# Editing a minibinder against an ABM domain-containing protein

The target was an ABM domain-containing protein from Pseudomonadota, or possibly one domain of it: MIIRSAVLEGEVPEADRAHFDRQMRETVLPAIRRYPGIRDVKLRWAAEQEAGAPPVYVVFDLHFDSLEAMHQALASEIRQEVRQQLGTIMPLFQGRVYHLVMSQDA

The starting design was a minibinder of 66 residues: NKENPLVVTVTHEGKDYEMIAFLEDGRFKIEVSEELEKLQREHGDEADRAVWAAARKAYLEIKKRQ

This is the structural model for those sequences.
């Protein structure tokens, strides 16, 4: 099992926070669920932050059977739809985004 | 109906690409050029981060003008 995590490290200004969170939950997440070959996607919201740890805001965890399945999904037209959505949403986010691609043991 | 349109340059590896940032019904939106979309398909996350960084600067500029 391959897990691709998109880590959003930073913050959303208070005035934009409700809209940002809603768009992630109600627009971006459902579109990602339509990626070809995707097994699951979860949103994990920061609940508590350890002193000295990176200030993670939210993480998307995308589950695939293989690296090949992941790459096919990321080359899809659904990916372009998600890109368009993120182009309007990510400007509200102050921070950085990075990805971790990991193999999960059974 | 595009409100407050702004032409934005995204530079990647010494080459310039364009997008339009604007408001529509009070919401920030972008329209990437055909060449910029091709860049995103070819360079994935790196290109996306460049687009998002430029889009954020445009967003703050549009908000400032209101």
């Amino acid at each position: 099992m391959i897990i691709r995590s998109a880590v959003l490290e930073g913050e959303v200004p208070e005035a934009d926070r409700a809209h940002f969170d809603r768009q992630m939950r109600e627009t971006v997440l459902p579109a990602i669920r339509r990626y070809p070959g995707i097994r699951d996607v979860k949103l994990r919201w920061a609940a508590e932050q350890e002193a000295g740890a990176p200030p993670v805001y939210v993480v998307f965890d995308l589950h695939f059977d293989s690296l090949e399945a992941m790459h096919q999904a990321l080359a899809s037209e659904i990916r372009q739809e998600v890109r368009q959505q993120l182009g309007t949403i990510m400007p509200l986010f102050q921070g950085r985004v990075y990805h971790l691609v990991m193999s999960q043991d059974a | 109906n595009k409100e407050n349109p702004l032409v934005v340059t995204v530079t990647h590896e010494g080459k310039d690409y364009e997008m339009i940032a604007f408001l529509e019904d009070g919401r920030f939106k972008i329209e990437v050029s055909e060449e910029l979309e091709k860049l995103q398909r070819e360079h994935g996350d790196e290109a996306d981060r460049a687009v998002w960084a430029a889009a954020r600067k445009a967003y703050l500029e549009i908000k400032k003008r209101q």

The modelled site had a charged region and a largely nonpolar one. In the first, target Arg4, Arg79 and Arg83 met Asp45 and Asp48 of the binder's second helix, while the first helix reached target Glu77, Gln80 and Arg83. In the other, the target surface from Leu86 to Val97 lay against the binder's third strand and the later turns of its second helix.

All structures and outcomes were computed rather than measured, with each change in binding reflecting how a predictive model rated that variant's interface. Every edit was made in the binder.

1. The edits p.Asp45Tyr and p.Ala55Arg, both in the second helix, made predicted binding much weaker than in the starting design. Binder Asp45 had formed salt bridges with target Arg4 and Arg79 and a hydrogen bond with target His99, while binder Ala55 had rested against target Pro91. The variant could not be placed reliably on the target. Lost charge pairing or crowding by either larger side chain could have been responsible.

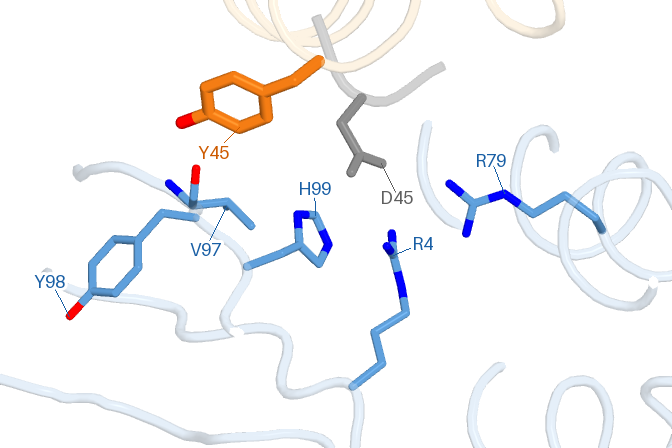
The p.Asp45Tyr edit is overlaid on the earlier pose, with the old side chain gray, the new one orange and target residues, including Arg4, Arg79 and His99, blue. Only one of the repeated predictions is pictured each time, with dashes for its possible hydrogen bonds; the text counts only contacts that most of the models share.

2. Combining p.Arg41Lys with p.Asp45His sharply decreased predicted affinity. Arg41, in the binder's first helix, had formed a salt bridge with target Glu77. Lysine kept that positive charge, whereas histidine gave up the negative charge at position 45. The latter seemed the likelier cause, but the edits were not separated and the binding geometry was uncertain.

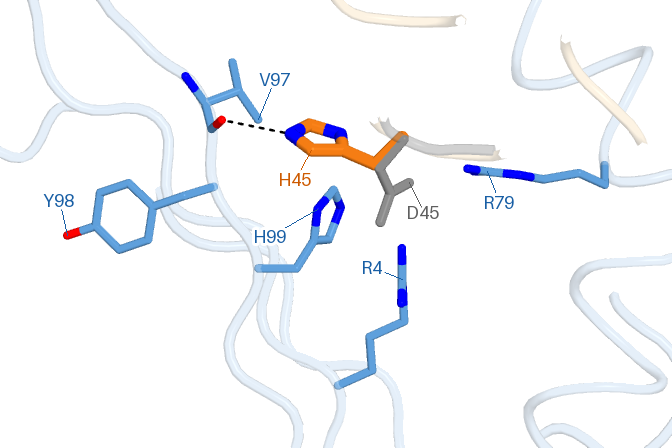
The p.Asp45His edit is shown with target Arg4, Arg79 and His99.

3. With p.Arg56His and p.Tyr59Phe, predicted binding was far weaker. In the binder's second helix, Arg56 had hydrogen-bonded to the backbone of target Pro91, and binder Tyr59 to target Asp16. Histidine lacks arginine's reach and phenylalanine lacks tyrosine's hydroxyl, so either bond may have been lost, although no dependable complex emerged to show this.

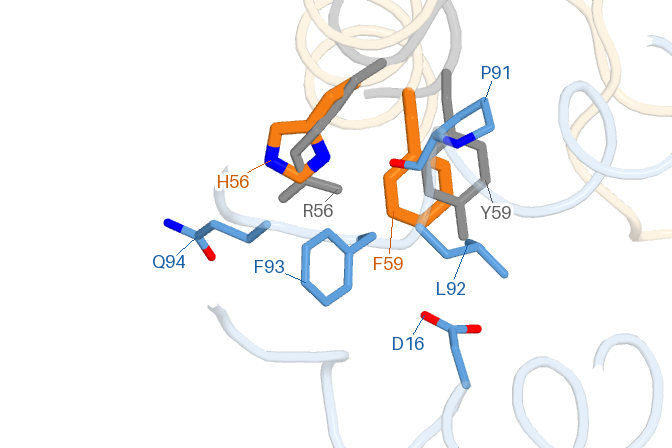
The edits p.Arg56His and p.Tyr59Phe appear with target Asp16 and Pro91 through Gln94.

4. The single edit p.Arg41Glu decreased predicted affinity. Arginine had paired with target Glu77 and lain against target Gln80. Glutamate hydrogen-bonded to that glutamine, but the salt bridge was gone, suggesting that a positive charge better suited this acidic neighbourhood.

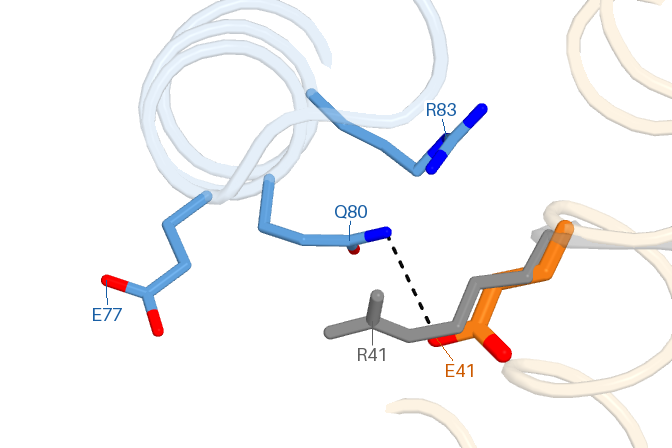
Target Glu77, Gln80 and Arg83 are drawn around p.Arg41Glu.

5. In the third strand, p.Arg27Met left predicted binding essentially unchanged. Arginine had leaned on target His19, which methionine only grazed, so this contact apparently contributed little. The starting design remained the running best.

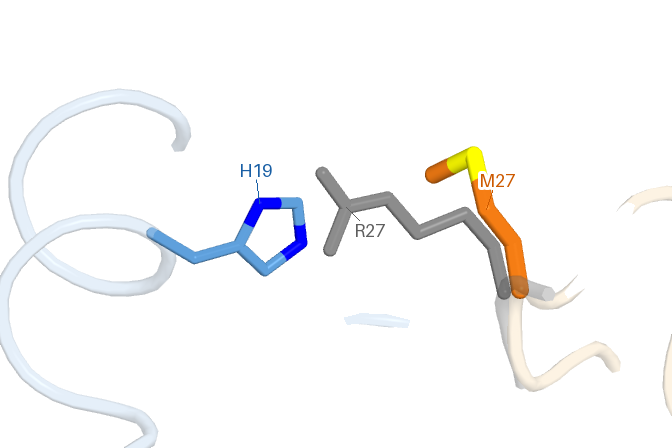
The p.Arg27Met edit is shown beside target His19.

6. Near the end of the second helix, p.Arg65Gln greatly decreased predicted affinity. The arginine had made no persistent contact with the target, and the variant had no well-defined placement. The contacts did not explain the loss.

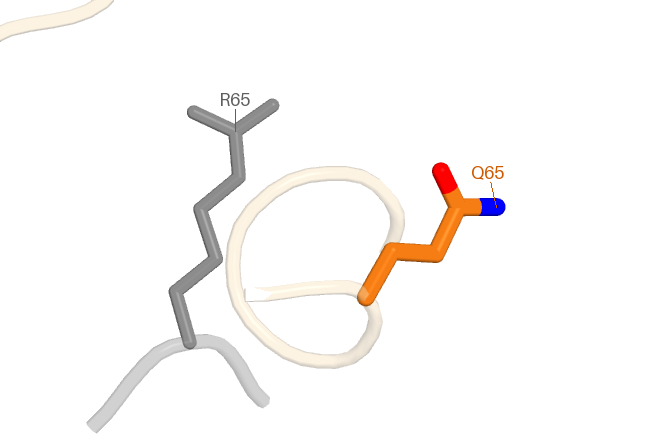
The p.Arg65Gln edit is overlaid on the earlier pose, with no target residue near enough to draw.

7. Predicted binding became much weaker with p.Arg56Glu. Besides its backbone hydrogen bond, the arginine had fitted against target Pro91, Phe93 and Gln94. The new contacts could not be resolved, but glutamate is shorter and cannot donate a hydrogen bond to a backbone carbonyl, which plausibly mattered here.

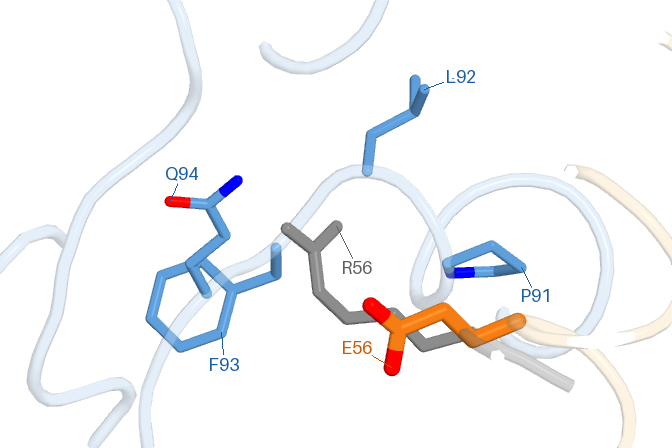
Target Pro91, Leu92, Phe93 and Gln94 accompany p.Arg56Glu.

8. The first-helix edit p.Gln40Lys caused a large decrease in predicted affinity. Glutamine had lain against target Arg83 and shared a backbone hydrogen bond with it. A positive charge beside that arginine may have been repelled, though the variant's position was too uncertain to confirm this.

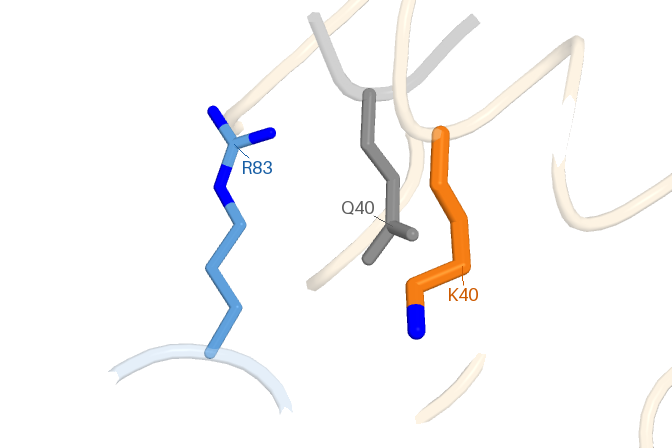
The p.Gln40Lys edit appears beside target Arg83.

9. Also in the first helix, p.His43Lys made predicted binding stronger. Neither histidine nor lysine touched the target consistently, so the contacts offered no explanation, although an effect on the helix or on overall charge was possible. This variant became the running best, and the edit was carried forward.

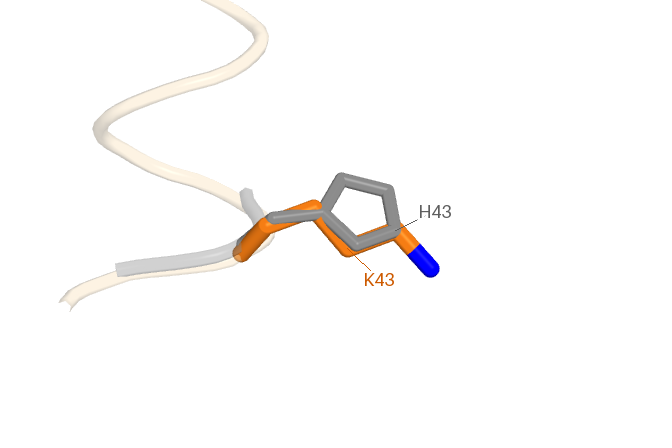
The p.His43Lys edit is shown with no target residue within drawing distance.

10. In the third strand, p.Phe28Val decreased predicted affinity relative to the new running best. Phenylalanine had pressed against target Pro91, whereas valine merely brushed target Thr88. Binder Arg56 also lost its packing against the proline. Valine was probably too short to fill this nonpolar space.

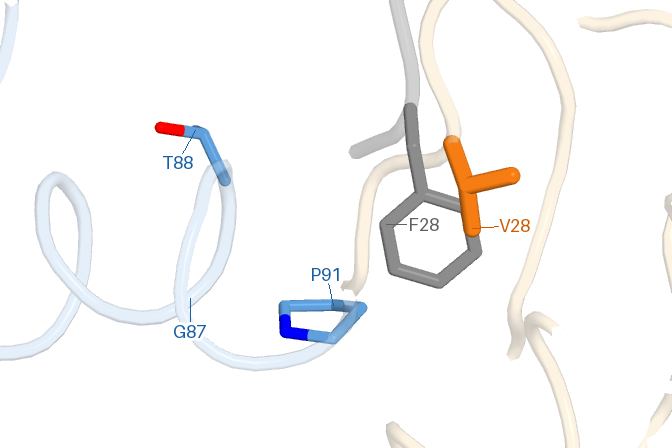
Target Gly87, Thr88 and Pro91 are drawn with p.Phe28Val.

11. Together, p.Glu37Trp and p.Asp45Lys made predicted binding far weaker. Glu37, in the binder's first helix, had hydrogen-bonded to target Gln80, and binder Asp45 had paired with target Arg4 and Arg79. No reliable arrangement was found for the variant. Repulsion between lysine and those arginines was a reasonable inference, but the bulky tryptophan could also have contributed.

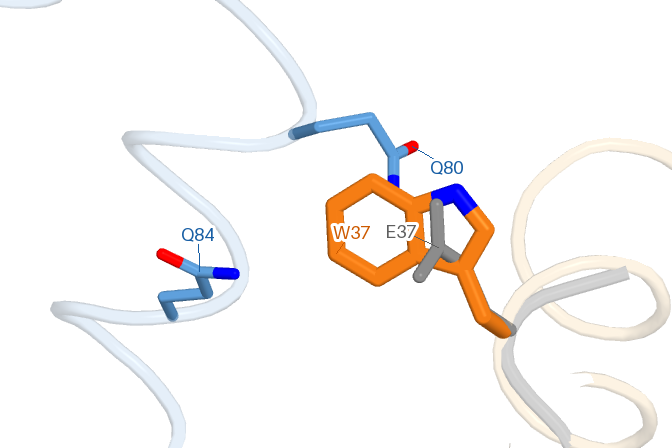
The p.Glu37Trp edit is overlaid on the earlier pose near target Gln80 and Gln84.

12. With p.Arg49Ser in the second helix, predicted affinity decreased. Arginine had only skimmed target Val97 and His99, and serine kept a faint contact with the valine. Elsewhere, binder Glu37 lost its hydrogen bond to target Gln80, and binder Trp52 its packing against target Val97. Serine, which favors helices less, may have unsettled the surrounding interface.

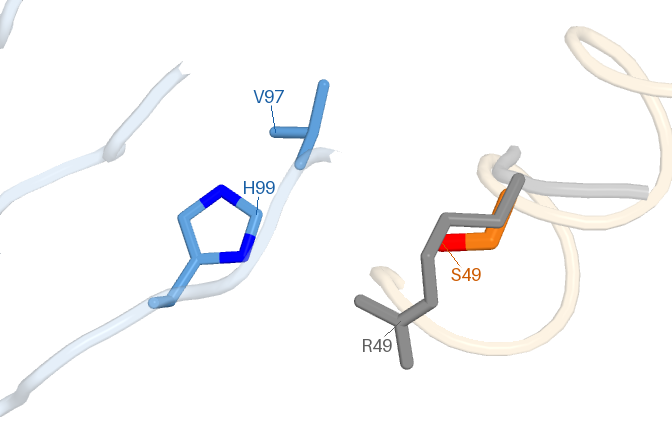
The p.Arg49Ser edit is shown with target Val97 and His99.

13. The pair p.His12Phe and p.Arg49Ile gave stronger predicted binding. Position 12, in the binder's first strand, had no lasting target contact before or after. Isoleucine at position 49 only grazed target Val97, much as serine had, so the contacts did not account for the gain. Added nonpolar bulk may have supported the binder's fold, but neither edit could be credited alone. Both joined p.His43Lys in the running best.

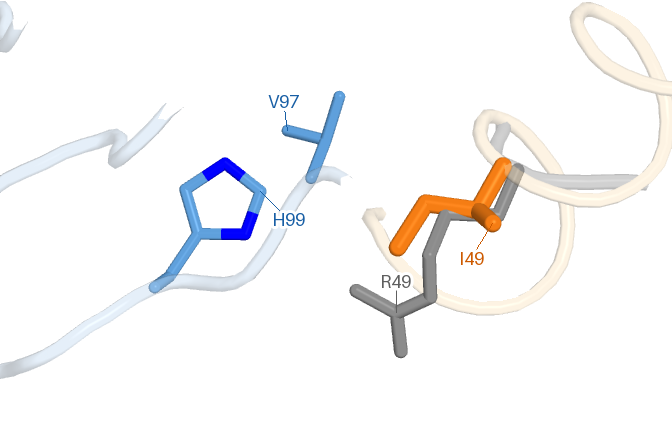
The p.Arg49Ile edit is shown with target Val97 and His99.

14. On that background, p.Arg56Met decreased predicted affinity steeply. Methionine still lay against target Pro91 and Gln94, but lacked arginine's hydrogen bonds to them and its contact with target Phe93. Binder Lys29 also parted from target Thr88. Taken with the histidine and glutamate variants, this suggested that the position needed both length and hydrogen-bond donors.

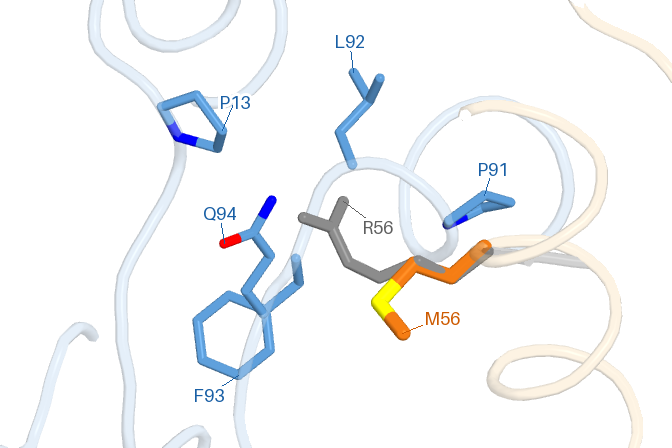
Target Pro13 and Pro91 through Gln94 are drawn around p.Arg56Met.

15. Predicted binding was much weaker after p.Asp45Leu. Leucine stayed against target His99, but could neither hydrogen-bond to it nor form salt bridges with target Arg4 and Arg79. Binder Asp48 also lost its salt bridge to target Arg79 and its packing against target Arg83, while binder Arg56 lost contact with target Phe93. This variant isolated position 45 and pointed to a need for its carboxylate, which tyrosine, histidine and lysine had also lacked.

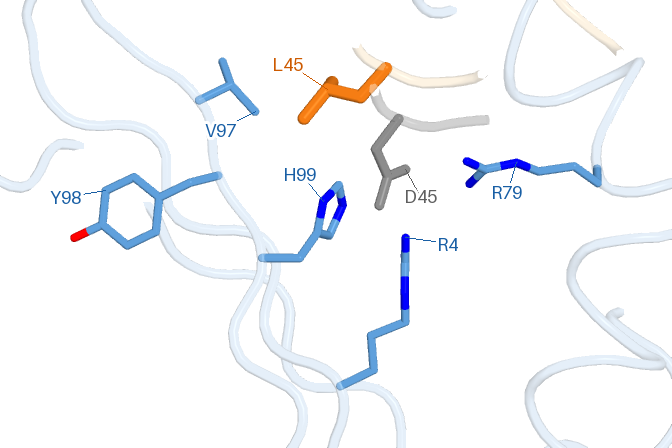
The p.Asp45Leu edit appears with target Arg4, Arg79 and His99.

16. The third-strand edit p.Phe28Leu increased predicted affinity. Unlike valine, leucine preserved phenylalanine's contact with target Pro91, although binder Lys29 no longer rested on target Thr88, nor binder Tyr59 on the proline. Leucine may have offered enough reach with an easier fit than the ring, but the contacts alone did not explain the gain. The edit was kept.

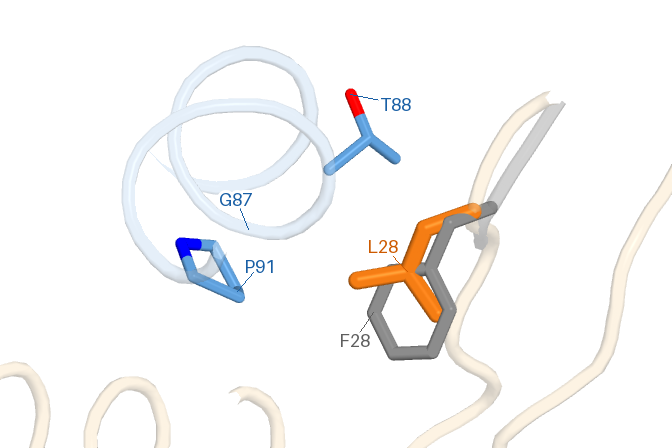
Target Gly87, Thr88 and Pro91 are drawn with p.Phe28Leu.

The best design overall carried p.His12Phe, p.Phe28Leu, p.His43Lys and p.Arg49Ile. Its interface was modelled with confidence, and its predicted binding was far stronger than at the start.

Its sequence was: NKENPLVVTVTFEGKDYEMIAFLEDGRLKIEVSEELEKLQREKGDEADIAVWAAARKAYLEIKKRQ

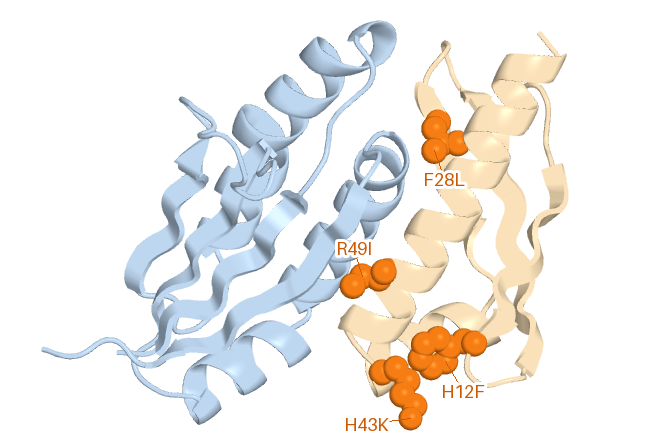
The final complex is shown with the target pale blue, the binder pale orange and side chains that differ from the start as orange spheres.

Against this target, the predictions most clearly favored aspartate at binder position 45, facing target Arg4, Arg79 and His99, and arginine at binder position 56, hydrogen-bonding around target Pro91 to Gln94. They also preferred a positive side chain at binder position 41 for target Glu77, glutamine over lysine at binder position 40, and a nonpolar side chain at binder position 28 long enough to reach target Pro91, with leucine the best tried.

Other contacts persisted without being tested individually: binder Asp48 with target Arg79 and Arg83, binder Trp52 with target Leu86 and Met90, binder Ala55 with target Pro91, and binder Tyr59 with target Asp16 and Leu92. Outside the main contacts, the predictions favored binder Lys43, Phe12 together with Ile49, and retention of Arg65, for reasons that remained unclear. The binder changes they disfavored were removing the carboxylate at 45, replacing the arginine at 56, reversing the charge at 41, adding positive charge beside the target's arginines, and shrinking position 28 to valine or 49 to serine.